User: How does this starting minibinder sit on its target, a HIT domain-containing protein from Protostomia?

Target: LEKQSTGFWSDGLKKAMNDPELKLFEDDHITIIKDKYPKAKHHYLVLPKDNIANLKALNSSHIPLLKHMHDKALDLCKNSESKWSFKFGYHAIPSMSHIHLHAISKDFNSTCLKTKKHWNSFNTEYFIESSDLIKKLEIEGSVSYDKAKYDVLLKSNLKCHLCSKELNTIPALKEHLLKHEPS

Starting design: QNPEEDDDELEDRLEARYLRLLNEFEARRRARRRGGAGSSSSADAEAEAALEEAVVEAYLQYFRV

Predicted starting complex, target first:
């Protein structure tokens, strides 16, 4: 049903978009902010000003906007002086009713990364790479992600994204990830 | 903080807390809308705002994907 309150969840998104301490870039089409609870040393959100509820709402007419979002995220990340490369993508089934592009450094070294769901949302097929999404829209004109299939991915066993070692817990994973930090 | 809790148990506990806070916030908001402006105190308004902040913070910290 469409019982989503325009006040509560929309207000939370609007507050984040308007927080000047988090805002990094704005033009006529997008806003880029720092994630208030970053899941890595660098974690940015690119928010279109057009109201696009989820990935199913996308079609070929959105491709220029999606490319613009990705290009501006790339520009920002090049200026970050990060030792880590970034990944750029969307969560397959976003919990917010407004799409947003994640630009996140691949260290995943953050106290805000606390749950298996956090890890798996970035490190399984639940994370739809921006270039792959654009390519699929160019070829097929739409995308669709089965919620039941994708929610299972959030409960996947924890696996290091760099060496594929499986870890039993988030604390064990975080300890392991420190071994990958550059000298 | 709970070293014997596995990741699934942690997530269940976080979700249960979030849902309790959300339900309380929505209940207070509905009661305020039904009761009108004359029945609210400054303390009630502050309590509702604090609860809303807790709900938003829990959502942003743990549940936004």

Advisor: All structures and outcomes here come from comparing computed models, with nothing measured. The binder has two helices. On the first, D7, D8 and E11 gather around target K116, while L22 and F25 rest against target F8. On the second, Y59 meets target W9 and M96, and E57, L60 and Q61 meet target Y37. In the tail, R64 forms a salt bridge with target D35, and V65 hydrogen-bonds through its backbone to target S95.

User: What does L22→R/F25→V/Y59→S do?

Advisor: Predicted binding is weaker, so the start remains the running best. The variant has no reliable placement. Removing hydrophobic cover from target F8, W9 and M96 is a plausible cause.

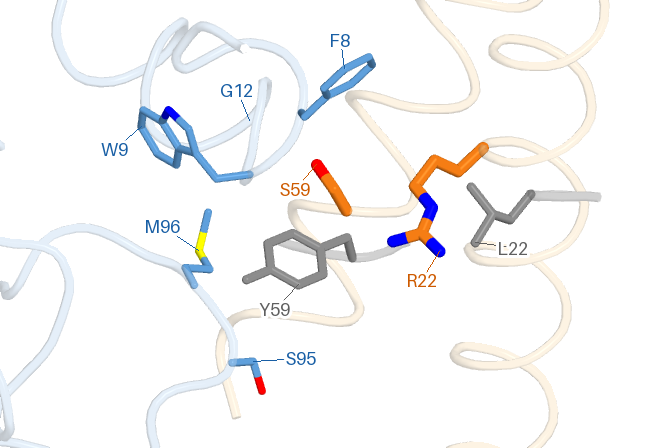
Y59→S and L22→R near target F8, W9, S95 and M96, with old side chains gray, new ones orange and target residues blue. These views use one predicted model apiece and draw its polar contacts as dashes; the text goes by what most predictions agree on, which may be fewer bonds.

User: And D7→Q/E57→D/Y59→D/R64→Q?

Advisor: This variant is predicted to bind more weakly than the start. Its position is uncertain, but it gives up the ring beside target W9 and the positive charge paired with target D35, and either loss could matter.

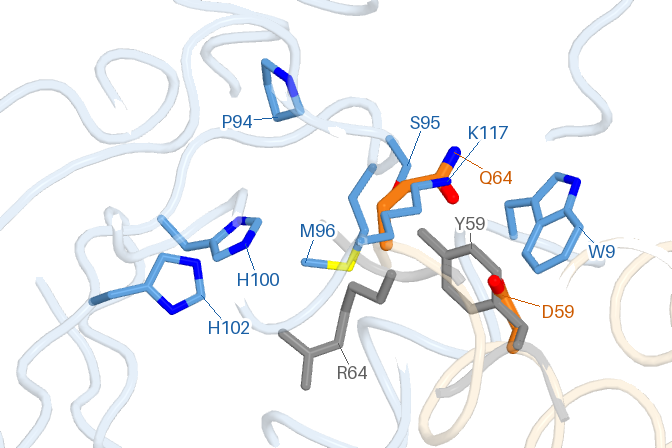
R64→Q and Y59→D, overlaid on the earlier pose, near target W9, S95 and M96.

User: What about R29→A/V65→L?

Advisor: The modelled interaction gets weaker. In the start, R29 only grazes target F8, while V65 lies against target S121. Leucine may fit that site poorly, though there is no dependable pose to check.

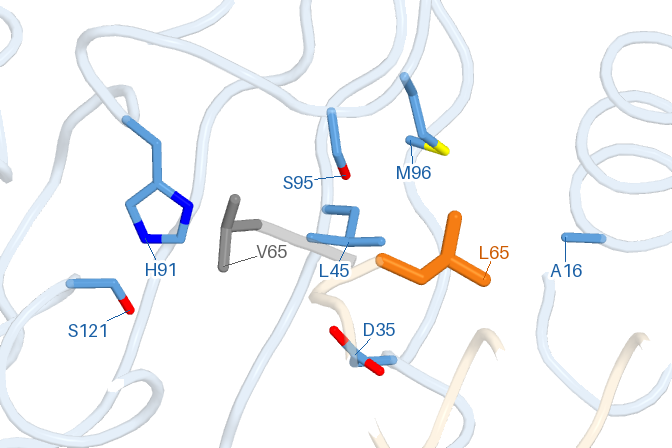
V65→L, overlaid on the earlier pose, near target H91, S95 and S121.

User: How does S40→M/V55→A/Q61→T/V65→I fare?

Advisor: Predicted binding is much stronger, and this becomes the running best. I65 keeps valine's partners, target S95 and S121, and adds target H91, H118, Y126 and L154, suggesting that the larger branched side chain fills a pocket better. Position 55 moves from target F8 to W9, position 61 moves from target Y37 to K114, and M40 makes no lasting contact. The gain comes despite E57 losing its salt bridge to target K36, and belongs to the mutations jointly.

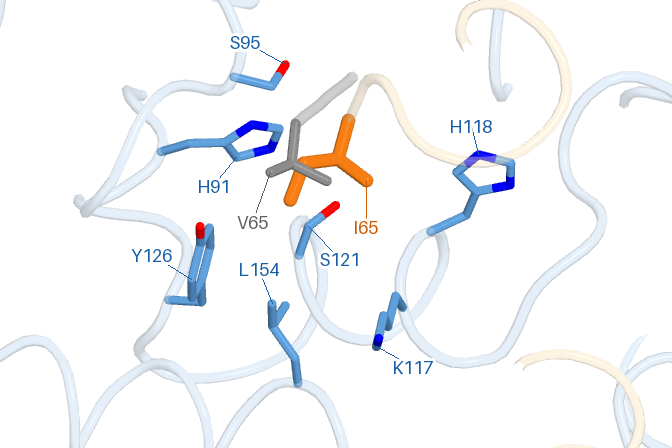
V65→I among target H91, S95, H118, S121, Y126 and L154.

User: What happens with R64→W/I65→V?

Advisor: It is predicted to bind far more weakly than the running best. Tryptophan hydrogen-bonds to target D35 but cannot replace the salt bridge, and the shorter valine loses target Y126 and L154. Both changes may loosen the tail.

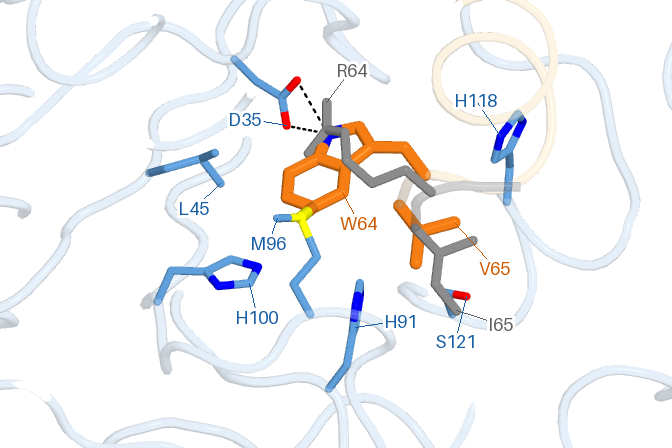
I65→V and R64→W near target D35, H91, M96 and S121.

User: And E26→L/V56→K/Y59→W?

Advisor: The modelled interaction gets stronger, so these mutations carry forward. L26 reaches target F8, where glutamate had no steady partner. W59 lies against target W9, S95 and M96, while K56 keeps target W9 but loses L13. Broader nonpolar cover over the target's aromatic rings probably helps.

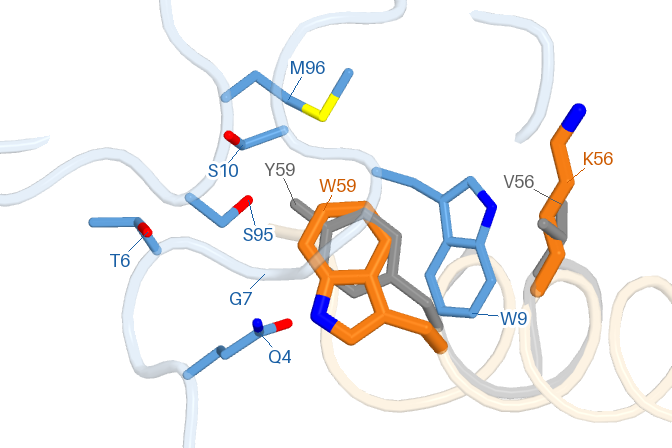
Y59→W and V56→K near target W9, S95 and M96.

User: What comes of N23→V/L26→M/R64→P/I65→V?

Advisor: Predicted binding is much weaker, and the running best stands. No trustworthy pose emerges. Proline removes the charge facing target D35 and valine trims the side chain beside target H91 and Y126, though the first-helix mutations may also contribute.

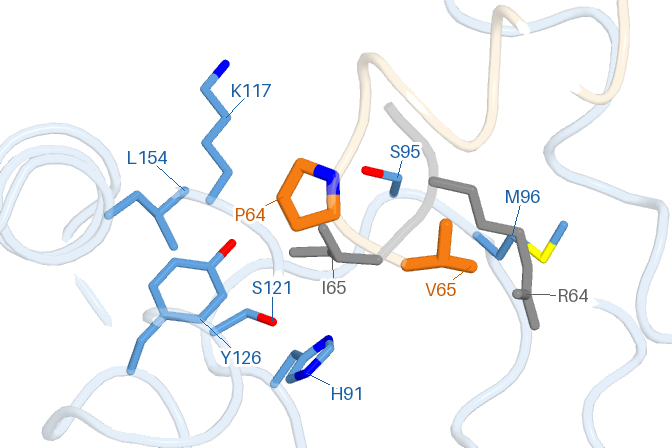
I65→V and R64→P near target H91, S95, M96 and Y126.

User: How about L14→Y/L19→Q?

Advisor: The pair is predicted to bind more weakly. Y14 gains contact with target T115, but Q19 gives up leucine's contact with target L1 and only brushes K3. Elsewhere, R29 loses target F8 and I65 loses target H91, so the losses seem to outweigh the gains.

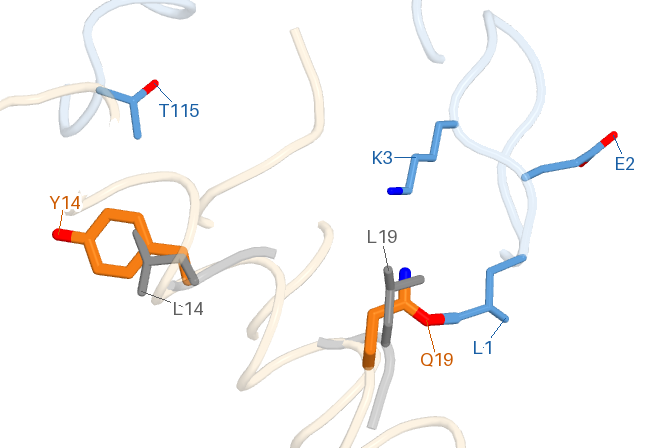
L19→Q and L14→Y near target L1, K3 and T115.

User: What does L10→Y/F25→W do?

Advisor: This variant is predicted to bind more tightly and becomes the running best. W25 spans target F8 and W9, whereas phenylalanine reached only F8. Y10 merely skims target K114 and T115, so the larger ring at 25 is the likelier cause, although it is not tested alone.

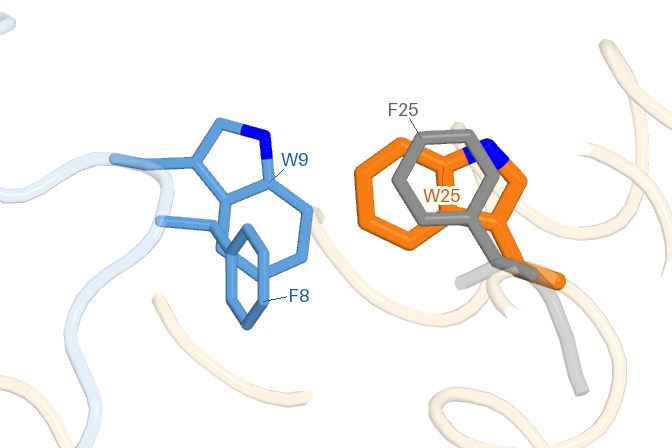
F25→W beside target F8 and W9.

User: And D8→R/A55→L/K56→R/I65→S?

Advisor: The modelled interaction gets far weaker. The binder cannot be placed reliably, so any explanation is tentative. Arginine replaces the acid paired with target K116, inviting repulsion, and serine lacks the nonpolar bulk that met target H91 and Y126.

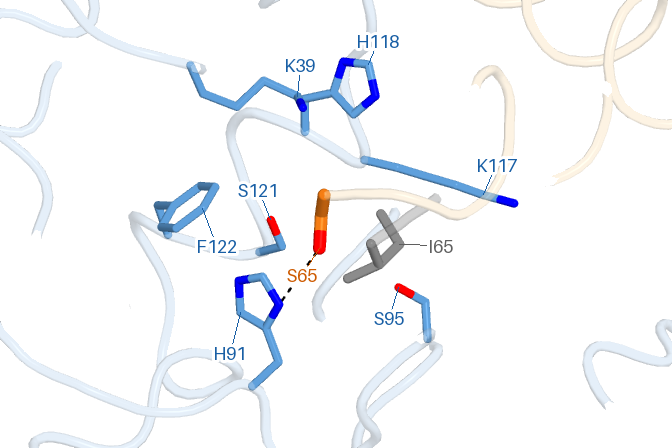
I65→S near target H91, S95, H118 and S121.

User: What about E11→P/Y18→L/L19→I?

Advisor: Predicted binding is far weaker. P11 loses glutamate's hydrogen bonds to the backbone of target K116 and K117, L18 loses tyrosine's contacts with target Q4 and W9, and position 19 trades target K3 for L1. The binder also shifts, perhaps partly because proline disrupts helices.

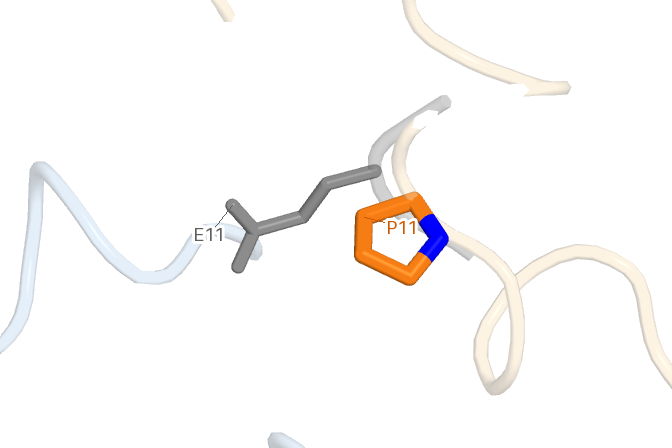
E11→P, with the old binder overlaid on the new pose and no target residue near enough to draw.

User: How does L22→M/R29→T/T61→S compare?

Advisor: It is predicted to bind more weakly than the running best. M22 adds target W9 to F8, but T29 loses a faint contact with target F8, and S61 only grazes target K114. Threonine's methyl group at 61 may matter, though the contacts do not settle the cause.

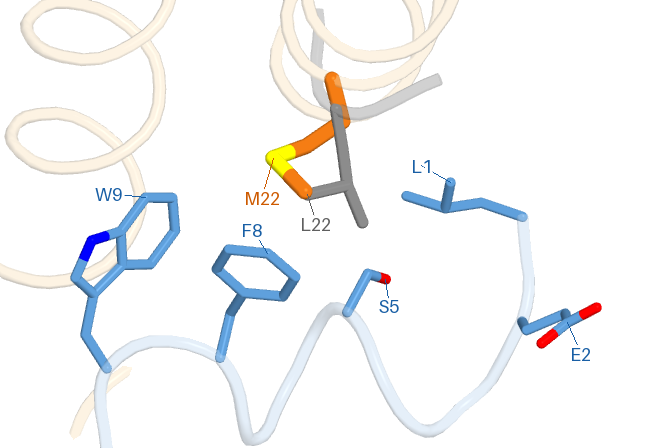
L22→M near target F8 and W9.

User: What happens with E11→D/K56→Q/E57→D?

Advisor: The modelled interaction gets weaker. Q56 still meets target W9, but D11 loses the hydrogen bonds to the backbone of target K116 and K117, and D57 loses the hydrogen bond to target Y37. Aspartate keeps the charge but is one carbon shorter, which suggests that reach matters.

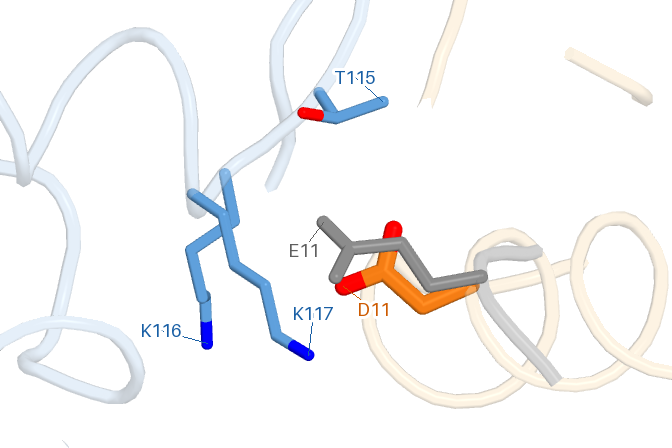
E11→D beside target T115, K116 and K117.

User: And Y10→F/L22→H?

Advisor: Predicted binding is weaker. Both positions keep their partners, so their own contacts explain little. The more polar histidine may suit target F8 less well, and elsewhere I65 loses its backbone pairing with target S95.

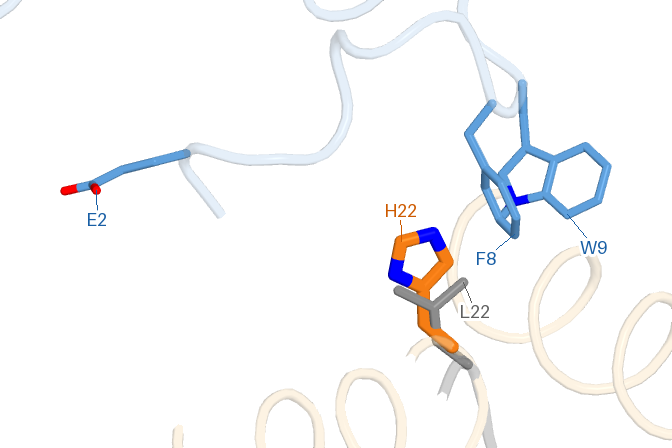
L22→H near target E2, F8 and W9.

User: What does L19→A/R64→P do?

Advisor: This variant is predicted to bind much more weakly. A19 no longer reaches target K3, and P64 stays against target M96 but loses the salt bridge to D35. Every variant replacing R64 fares worse, which points to that charge pair, although each carries other mutations.

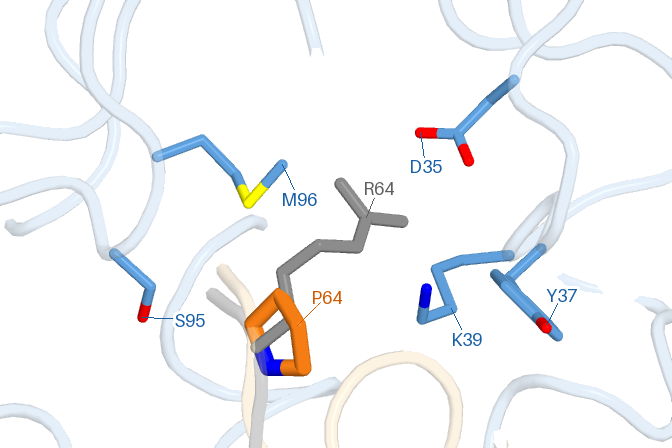
R64→P near target D35, K39 and M96.

User: Which design comes out best, and what does this target want?

Advisor: The best combines L10→Y/F25→W/E26→L/S40→M/V55→A/V56→K/Y59→W/Q61→T/V65→I. Its predicted binding is much stronger than the start's, with a confidently modelled interface.

Final design: QNPEEDDDEYEDRLEARYLRLLNEWLARRRARRRGGAGSMSSADAEAEAALEEAAKEAWLTYFRI

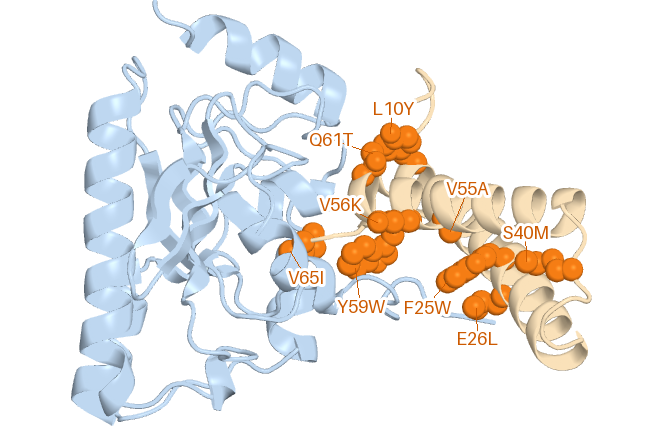
The whole final complex, with the target pale blue, the binder pale orange and side chains that differ from the start as orange spheres.

The predictions favor three anchors, inferred from mutations made in groups. Around target F8 and W9, they favor aromatic and nonpolar side chains: binder Y18, L22, W25, L26 and W59. In the tail, they favor arginine at 64 for target D35 and isoleucine at 65 against target H91 and Y126. Around target K116 and K117, they favor keeping the acidic binder residues D7, D8 and E11. Glutamate's length appears useful at 11, as it does at 57 beside target Y37.

They disfavor proline at 11 or 64, charge reversal at 8, polar residues at 22, small polar residues at 59, and shrinking the side chain at 65.